A tryptophan set in a loop, a few places along from an arginine, is the most distinctive residue of this site on a bacterial phosphodiester glycosidase domain-containing protein. The site also takes in several strands, other loops and a short piece of helix. The binder is a 124-residue nanobody. All structures and outcomes here come from a model, so experiments could tell a different story.

Target sequence: MMQAGRATGLPDEAISQAHWIEGGDPGNVDLRSSSDRHLLIVDRDRRYLYELYNVFYDGSQWHAGSGAFFDLNANGRRPDGWTSADAAGLAILPGLVRYDEVFGSGEIGHAFRVTVRATNGYVYPASHRAGSTTGALPMGARLRLKAGRDLSGFTPAMQKIFRAMQRYGLIVADNGSDLYVSGTYDTRWNNDVLNPAFRALLASDFEVIKLGVRPPAAPTQLSIVGR

Starting nanobody: QVQLQQSGGGLVQAGGSLRLSCAASGRPVHFLNMGWFRQAPGKEREFVGGIKAFGGSTTYADSVRGRFTISRDDAKATVYLQMNSLKPEDTAVYYCATPEGFPGELEPEYFRIWGQGTQVTVSS

Modelled complex:
């Protein structure tokens, strides 16, 4: 979604319209103390991703607690010590579960963003830490749903999501609710199916895989969801 | 890709004022951390000050604090360096730069994209 008006660097619609910002409330409502308020912006022509955390429009300008720019034409990691809209310094959008990929043809070909209650440092591909809890996983750790976990009791849509967790896994991206996976906003999601299915997975169904494993090169023909 | 085009500069008497401009293209200037640097002949480039993306908080090197002001005009896609009470030791080539992101900090080592530079000469 490109910025309407173009003068401020952010879409004017996000100032007053619902559902541009995580949590659903518009930019001109100050909920920084009670909500993460992520705002994800894609420049489709240049393949640029802007991700903002804790946004608020004060009547004259936008504020953010943190944020990041990602050039989606490159397989670039942020420099060590840099955060993003997630504490790990990772892009959020590529790690979200999207309605169209779940209910479209084919399989999901990427790992998902996950939050955990506590973390300890960071490993590649993360660039930043938010905790030092002894025994906790680092930011950037990859978990995988065990290949032996039987999926036959789930709907076809849920099986597709969980096969992606078996094949590509989850990447620890922020502190938050324990083992919480995020999706893009879409009114077509059925949380009465999603929530029980996710709750059926136990922590023991997951395994930690090699930390710091380098990912393959970034895709060169990525199409970005507009907002 | 961000490109930075500088303007302003020139010769000014000690005690005078000058404003430098840095126009950004390729990305909205509101999304850019922007820094000003200067390099006198025979010296290393030094940080003068900067302005953060979003919110626009500024920081300054001790040698210019209170005399120099950085501002941003989103509509003109331009960052300014207003230099007041100029001294001969402010004579240098001035550069604007951006790290092409908002890392939360204005650390000089992260600046990657540079303007072409403009000469400021302060005569006694």
């Amino acid at each position: 979604m490109m910025q309407a008006g173009r003068a401020t660097g952010l879409p004017d619609e996000a100032i007053s319209q619902a559902h541009w910002i995580e949590g659903g409330d518009p930019g001109n409502v100050d909920l920084r103390s009670s909500s993460d308020r992520h705002l994800l912006i894609v420049d489709r022509d240049r393949r640029y991703l802007y991700e903002l955390y804790n946004v608020f429009y004060d009547g004259s300008q936008w504020h953010a607690g943190s944020g990041a720019f990602f050039d989606l034409n490159a397989n670039g990691r942020r420099p060590d010590g840099w955060t993003s809209a997630d504490a790990a310094g990772l892009a959020i959008l590529p790690g979200l579960v999207r309605y169209d990929e779940v209910f479209g043809s084919g399989e999901i070909g990427h790992a998902f963003r996950v939050t955990v209650r506590a973390t300890n440092g960071y490993v590649y591909p993360a660039s930043h830490r938010a905790g030092s809890t002894t025994g906790a996983l680092p930011m950037g750790a990859r978990l995988r749903l065990k290949a032996g976990r039987d999926l036959s009791g789930f709907t076809p849509a849920m099986q597709k999501i969980f096969r992606a967790m078996q094949r590509y896994g989850l990447i620890v991206a922020d502190n938050g609710s324990d083992l919480y996976v995020s999706g893009t906003y879409d009114t077509r999601w059925n949380n009465d199916v999603l929530n029980p299915a996710f709750r059926a997975l136990l922590a023991s169904d997951f395994e930690v895989i090699k930390l710091g494993v380098r990912p393959p090169a970034a895709p060169t023909q990525l199409s970005i969801v507009g907002r | 890709q961000v490109q930075l085009q500088q303007s302003g500069g020139g010769l000014v008497q000690a005690g005078g004022s000058l404003r430098l401009s840095c126009a950004a293209s390729g990305r909205p200037v509101h999304f850019l951390n922007m820094g000003w640097f200067r390099q006198a002949p025979g010296k290393e480039r030094e940080f003068v000050g900067g302005i953060k993306a979003f919110g626009g908080s500024t920081t300054y090197a001790d040698s210019v604090r209170g005399r120099f002001t950085i501002s941003r005009d989103d509509a003109k896609a331009t960052v300014y360096l207003q230099m007041n009470s100029l001294k001969p030791e402010d004579t240098a080539v001035y550069y604007c730069a951006t790290p092409e992101g908002f890392p939360g900090e204005l650390e000089p080592e992260y600046f990657r994209i540079w303007g072409q530079g403009t000469q400021v000469t302060v005569s006694s």

Numbering runs sequentially along each chain and follows no antibody scheme. Every replacement is in the nanobody, and each step is made on and compared with the working design, the best one so far. At first this is the starting nanobody, which the model cannot place reliably on the target.

Step 1 makes P103G and E107L in CDR3, and the predicted result is essentially unchanged. Glycine frees the backbone and leucine removes a negative charge, but the binding position remains uncertain, leaving no contacts to compare. The starting sequence stays as the working design.

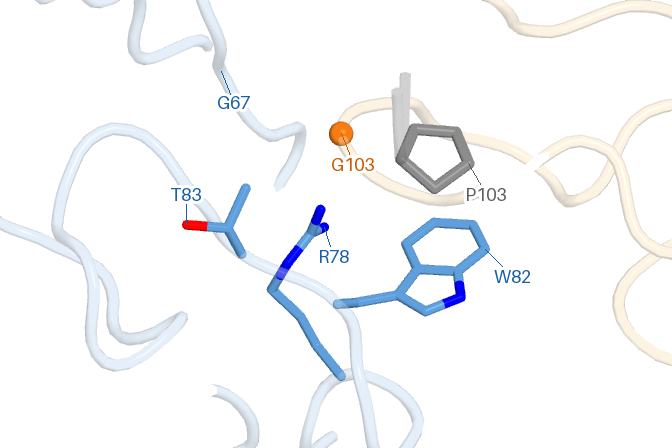
P103G near target residues G67, R78, W82 and T83, with the old side chain in gray, the new one in orange and the target's residues in blue. Each close-up shows one of several predicted models, with close polar atoms joined by dashes; the text follows the consensus of the predictions, so the two can differ.

Step 2 pairs F54Y with G55Q in CDR2, for a predicted loss. Both replacements add polar groups, and glutamine puts a side chain where there was none. Neither version has a dependable placement, so contacts cannot explain the drop. The pair is discarded.

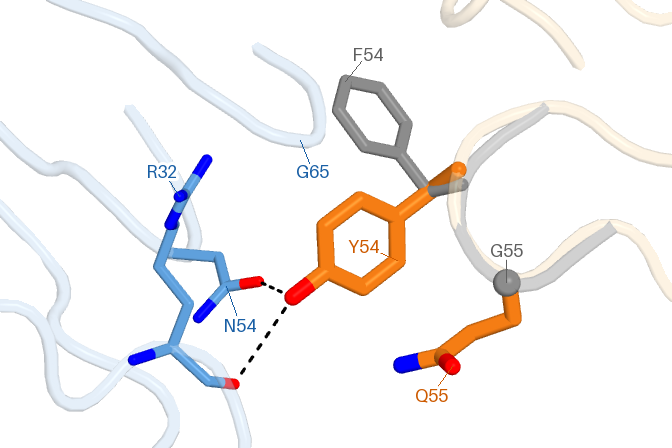
F54Y and G55Q with target residues R32, N54 and G65, the old binder laid onto the new pose.

Step 3 brings G101S and P103D into CDR3, and the variant scores above the working design. A defined interface now appears. The nanobody's S101 rests against the target's W82, while its D103 contacts the target's G67 and W82 and forms a salt bridge with R78. Small polar side chains plausibly suit a patch where a positive charge lies near an aromatic ring, though the credit cannot be divided between them. Both enter the working design.

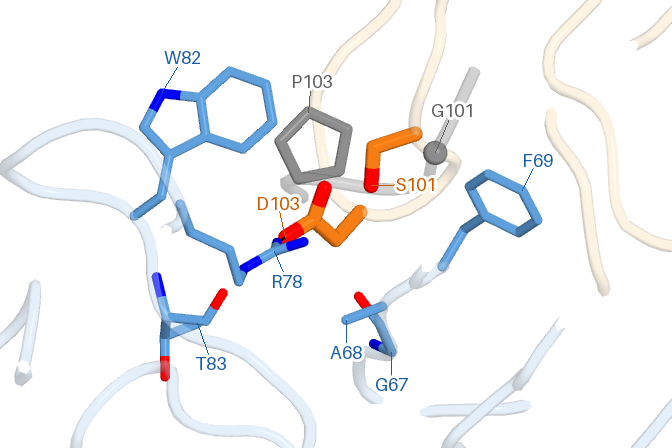
P103D and G101S among target residues G67, A68, F69, R78, W82 and T83.

Step 4 combines F54V in CDR2 with E107R in CDR3, which leaves the nanobody less likely to bind, by the model. F54 had been lying against the target's L10, L52, W62, H63 and A64, a largely hydrophobic surface, whereas E107 had no lasting contact. The variant cannot be placed with confidence. Shrinking one side chain or reversing the other's charge could be responsible in this setting, and neither replacement is kept.

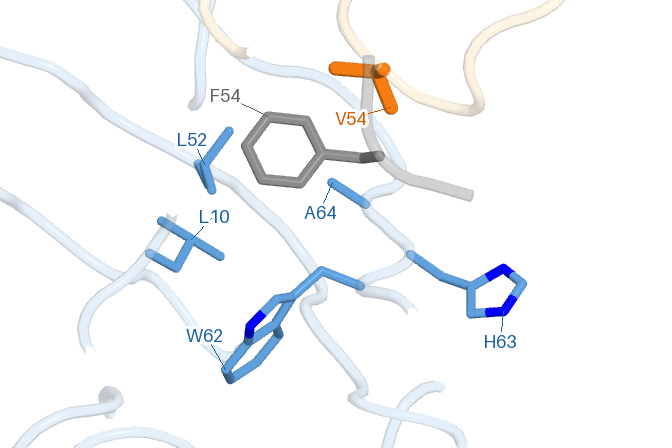
F54V beside target residues L10, L52, W62, H63 and A64.

Step 5 tries F54S in CDR2 and D103E in CDR3, and the outcome is a large predicted loss. The model no longer settles on a pose. Serine offers little to the nonpolar surface around the target's L52 and W62, and glutamate lengthens the side chain that was paired with the target's R78. Either could contribute, and the working design stands.

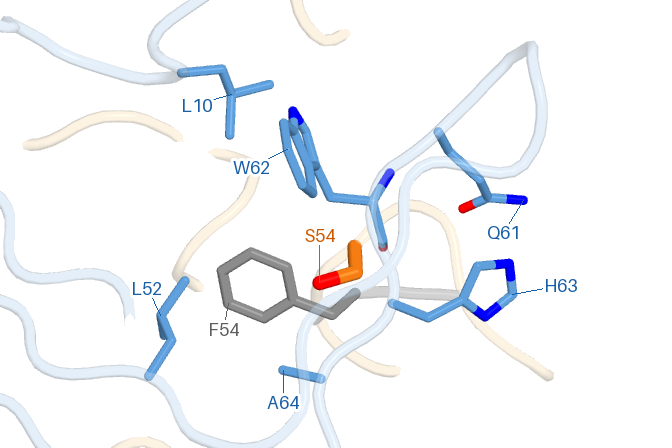
F54S with target residues L10, L52 and Q61 to A64, the variant laid onto the earlier pose.

Step 6 exchanges two CDR1 residues through P28H and H30P, and scores below the working design. P28 had touched the target's G9, and H30 had leaned on the target's Q61 while hydrogen bonding to the backbone of W62. The variant has no reliable placement. Proline cannot supply that hydrogen bond, and moving it may also reshape the loop. The exchange is dropped.

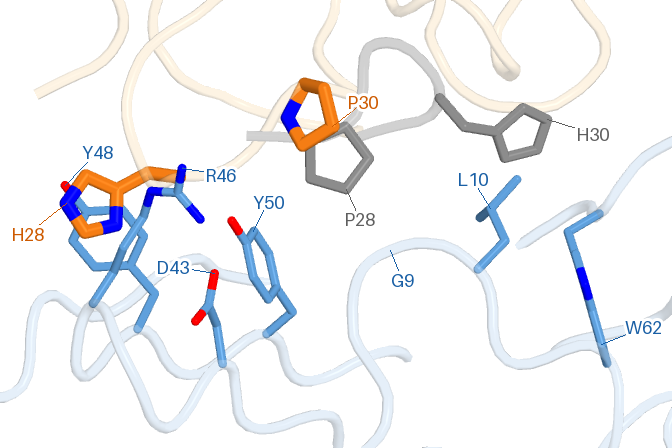
P28H and H30P near target residues G9, L10, Y48, Y50 and W62, the variant laid onto the earlier pose.

Step 7 makes P28Q in CDR1 and E100L in CDR3, with a predicted loss. Beforehand, P28 met the target's G9 and E100 only grazed the target's F69. Afterwards the pose is uncertain. Such modest contacts say little about the cause, and both replacements are set aside.

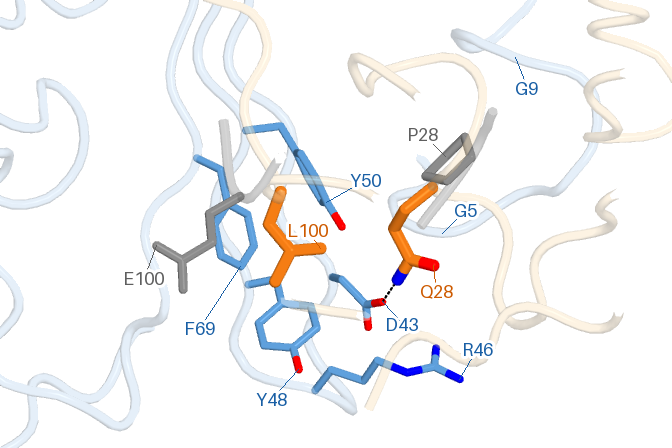
P28Q and E100L with target residues G9, R46, Y48, Y50 and F69.

Step 8 puts P28T in CDR1 and D103G in CDR3, and the variant scores about level with the working design. It sits differently on the target, however. T28 has no stable partner, and G103 just brushes the target's W62, in place of the aspartate's contacts with G67, W82 and R78. A similar result is thus possible without the salt bridge, but the changed pose makes this a poor test of its value. The working design is retained.

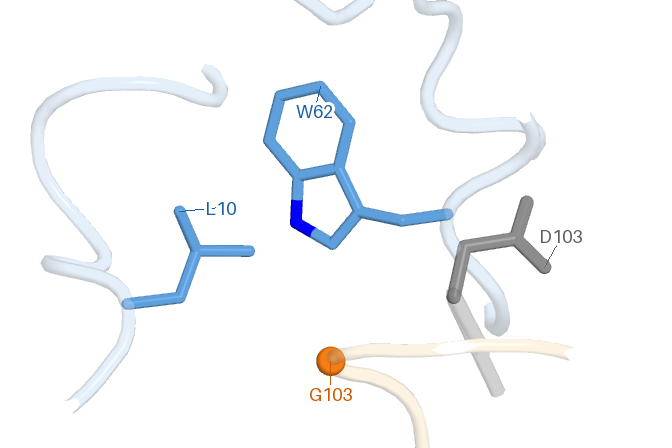
D103G with target residues L10 and W62, the old binder laid onto the new pose.

Step 9 joins G55M in CDR2 with E107R in CDR3, giving a large predicted gain. G55 had made backbone hydrogen bonds to the target's Q61 and W62, and M55 instead lies against the target's H63. Where E107 was unengaged, R107 rests on the target's W82 and hydrogen bonds to the backbone of G81. Arginine suits such a spot because it can cover a ring while donating to a carbonyl.

The rest of CDR3 adjusts too. S101 meets the target's F69, and the backbone of F102 bonds to the target's R78. D103 gives up its salt bridge and its contact with the target's G67, bonding to the backbone of the target's T83 instead. Both replacements are carried forward.

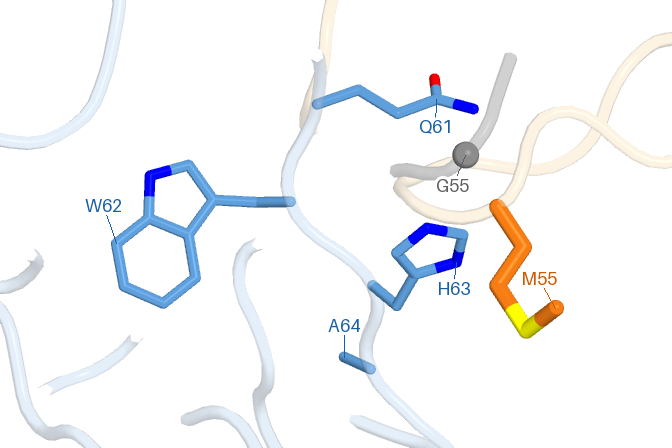
G55M alongside target residues Q61, W62, H63 and A64.

Step 10 introduces M55W in CDR2 and F102M in CDR3, and the nanobody becomes much less likely to bind, by the model. F102 had spread across the target's L52, G67, A68 and F69, and M55 had contacted the target's H63. No clear pose survives. A flexible methionine may cover that strand surface less well than a flat ring, or tryptophan may be too bulky at 55. Neither is adopted.

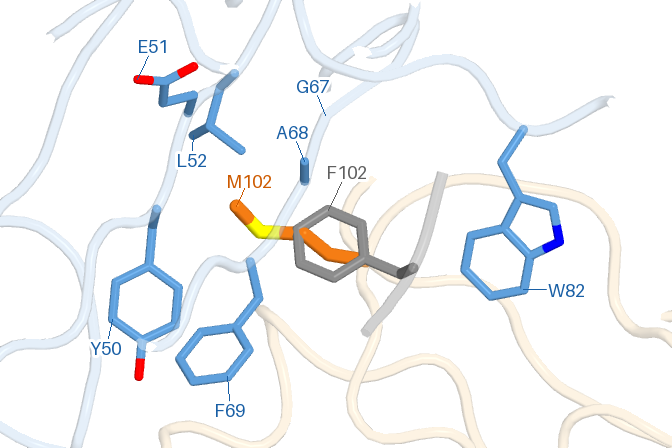
F102M with target residues L52, G67, A68, F69 and W82, the variant laid onto the earlier pose.

Step 11 makes F54V alone in CDR2, and it scores far above the working design. The phenylalanine had contacted the target's L52, H63 and A64, while the valine contacts L52, W62 and A64. Elsewhere, F31 of CDR1 reaches the target's G9 and the framework residue D74 reaches the target's T8, though H30 loses its hydrogen bond to the target's W62 backbone. A compact hydrophobic side chain may let the nanobody seat more closely. V54 joins the working design.

This sequence differs from the step 4 variant only in having methionine rather than glycine at 55. With V54 and R107 present, the model therefore strongly prefers M55.

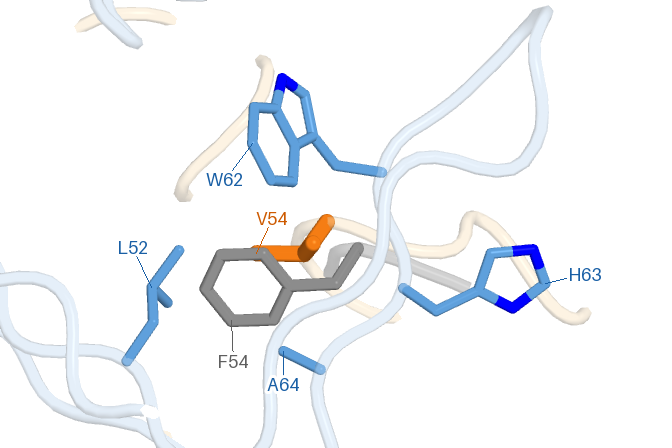
F54V against target residues L52, W62, H63 and A64.

Step 12 tests F31L in CDR1, and a large predicted loss follows. F31 had nestled among the target's G9, L10, I41, Y50 and L52, but leucine makes only a glancing contact with L52. The pose shifts, parting the nanobody's R27 from the target's Y50 and its H30 from the target's T8. Leucine is also hydrophobic, so the ring's size and shape are probably what this spot needs. F31 stays.

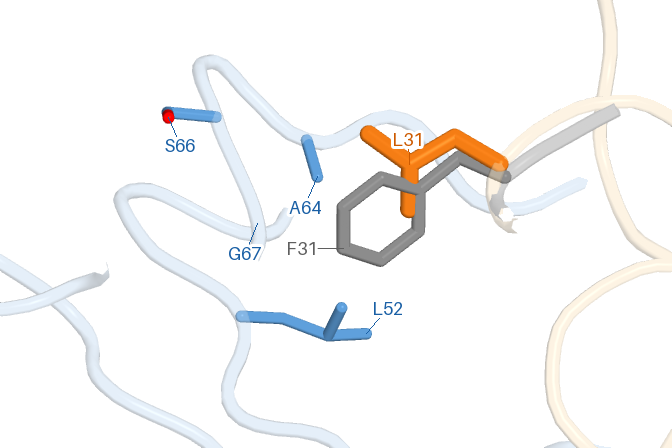
F31L with target residues L52, A64, S66 and G67, the old binder laid onto the new pose.

Step 13 couples H30I in CDR1 with Y110T in CDR3, and the result falls far below the working design. I30 keeps the histidine's contact with the target's L10 but not T8, and T110 keeps the tyrosine's contact with the target's W82 but not P79. P28 picks up the target's T8, yet D74 loses it, and G104 loses its backbone hydrogen bond to the target's S66. The branched side chains seem to cover less surface than the rings, although their separate effects are unknown. The pair is rejected.

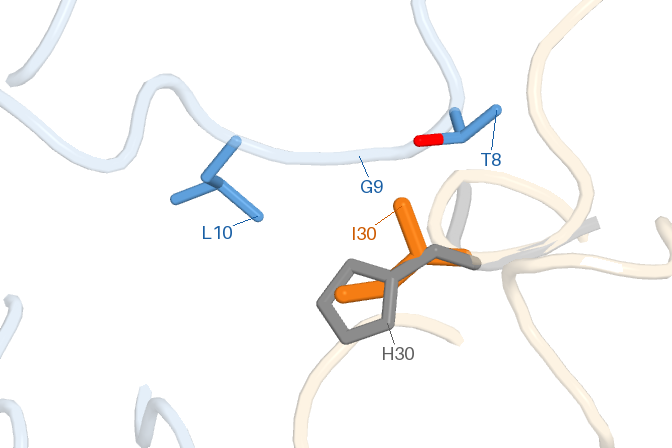
H30I next to target residues T8, G9 and L10.

Step 14 places tyrosines in CDR1 and CDR2 with G26Y and M55Y, producing a large predicted loss. G26 had hydrogen bonded through its backbone to the target's R46, and M55 had lain on the target's H63. The model cannot position the variant with confidence. A ring might disturb the backbone at 26 or crowd position 55, as tryptophan may have done in step 10. The working design is unchanged.

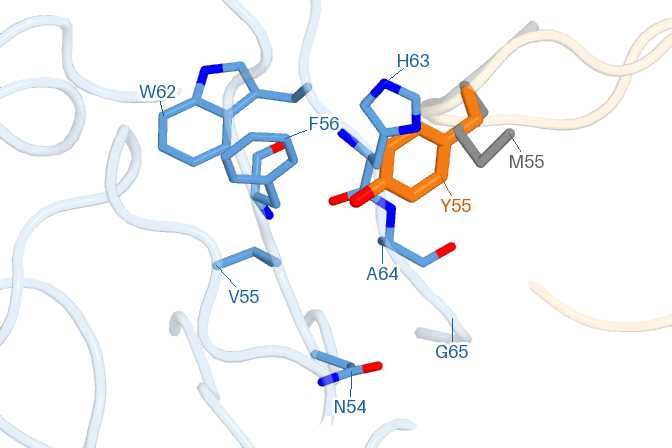
M55Y near target residues F56, W62, H63 and A64, the variant laid onto the earlier pose.

Step 15 makes the single CDR3 replacement R107G, after which the nanobody is far less likely to bind, by the model. Glycine has no side chain to rest on the target's W82 or bond to the backbone of G81, and the whole pose becomes uncertain. This suggests that the arginine anchors the loop, though glycine's flexibility could add to the damage. R107 remains.

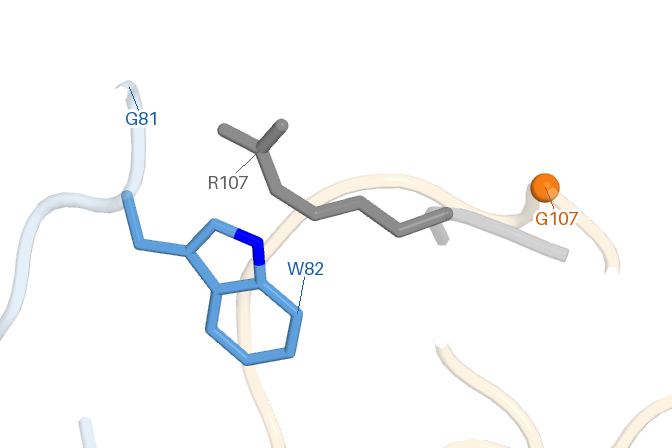
R107G with target residues G81 and W82, the variant laid onto the earlier pose.

Step 16 combines M55G in CDR2 with G104I in CDR3, and scores far below the working design. G55 trades the methionine's contact with the target's H63 for backbone hydrogen bonds to Q61 and W62. I104 lies against the target's G65 and S66 but lacks the glycine's hydrogen bond to S66. D103 regains its salt bridge to the target's R78, while R27, F31 and V54 lose contact with the target's Y48, G9 and L52, respectively. Given the comparison of steps 4 and 11, removing methionine could account for much of the drop. Neither replacement is kept.

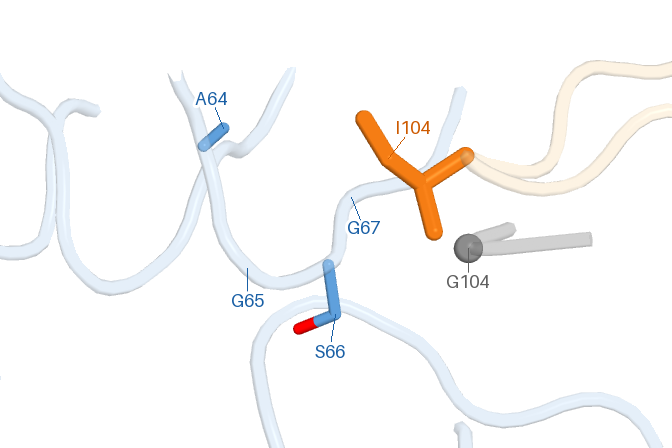
G104I beside target residues A64, G65, S66 and G67.

The best design overall is the one from step 11, carrying F54V, G55M, G101S, P103D and E107R. It scores far above the starting nanobody, and its modelled interface is confident.

Final nanobody: QVQLQQSGGGLVQAGGSLRLSCAASGRPVHFLNMGWFRQAPGKEREFVGGIKAVMGSTTYADSVRGRFTISRDDAKATVYLQMNSLKPEDTAVYYCATPESFDGELRPEYFRIWGQGTQVTVSS

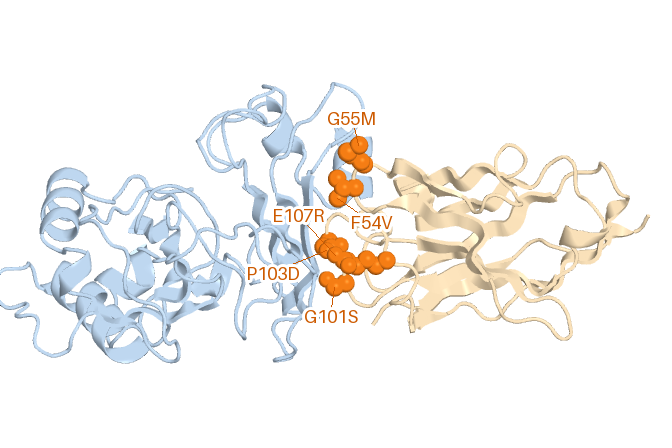
The whole final complex, with the target in pale blue, the binder in pale orange and the side chains that differ from the start as orange spheres.

The predictions favor a binder that covers the target's hydrophobic surface around L52 with all three CDRs. Phenylalanine at binder position 31 fits among the target's L10, I41, Y50 and L52. A compact valine at 54 meets the target's L52, W62 and A64, supported by methionine at 55 on H63. F102 covers the target's L52 and G67 to F69, though it is never varied alone.

Around the target's W82, the model favors arginine at 107, which touches the ring and bonds to the neighbouring G81 backbone. The nanobody's Y110 lies on the target's P79 and W82, its S101 hydrogen bonds to R78 and the F69 backbone, and its D103 bonds to the T83 backbone. The binder's G26 and G104 add backbone hydrogen bonds, and its R27, H30 and D74 extend the interface over the target's Y48, Y50, A7 and T8.

The clearest things to avoid, by the model, are leucine at 31, glycine at 107, and either phenylalanine at 54 or glycine at 55 in the final setting. Large rings at 55 and branched residues at 30 and 110 also fare badly, though only in paired replacements. A salt bridge to the target's R78 appears unnecessary, since the best design does without it.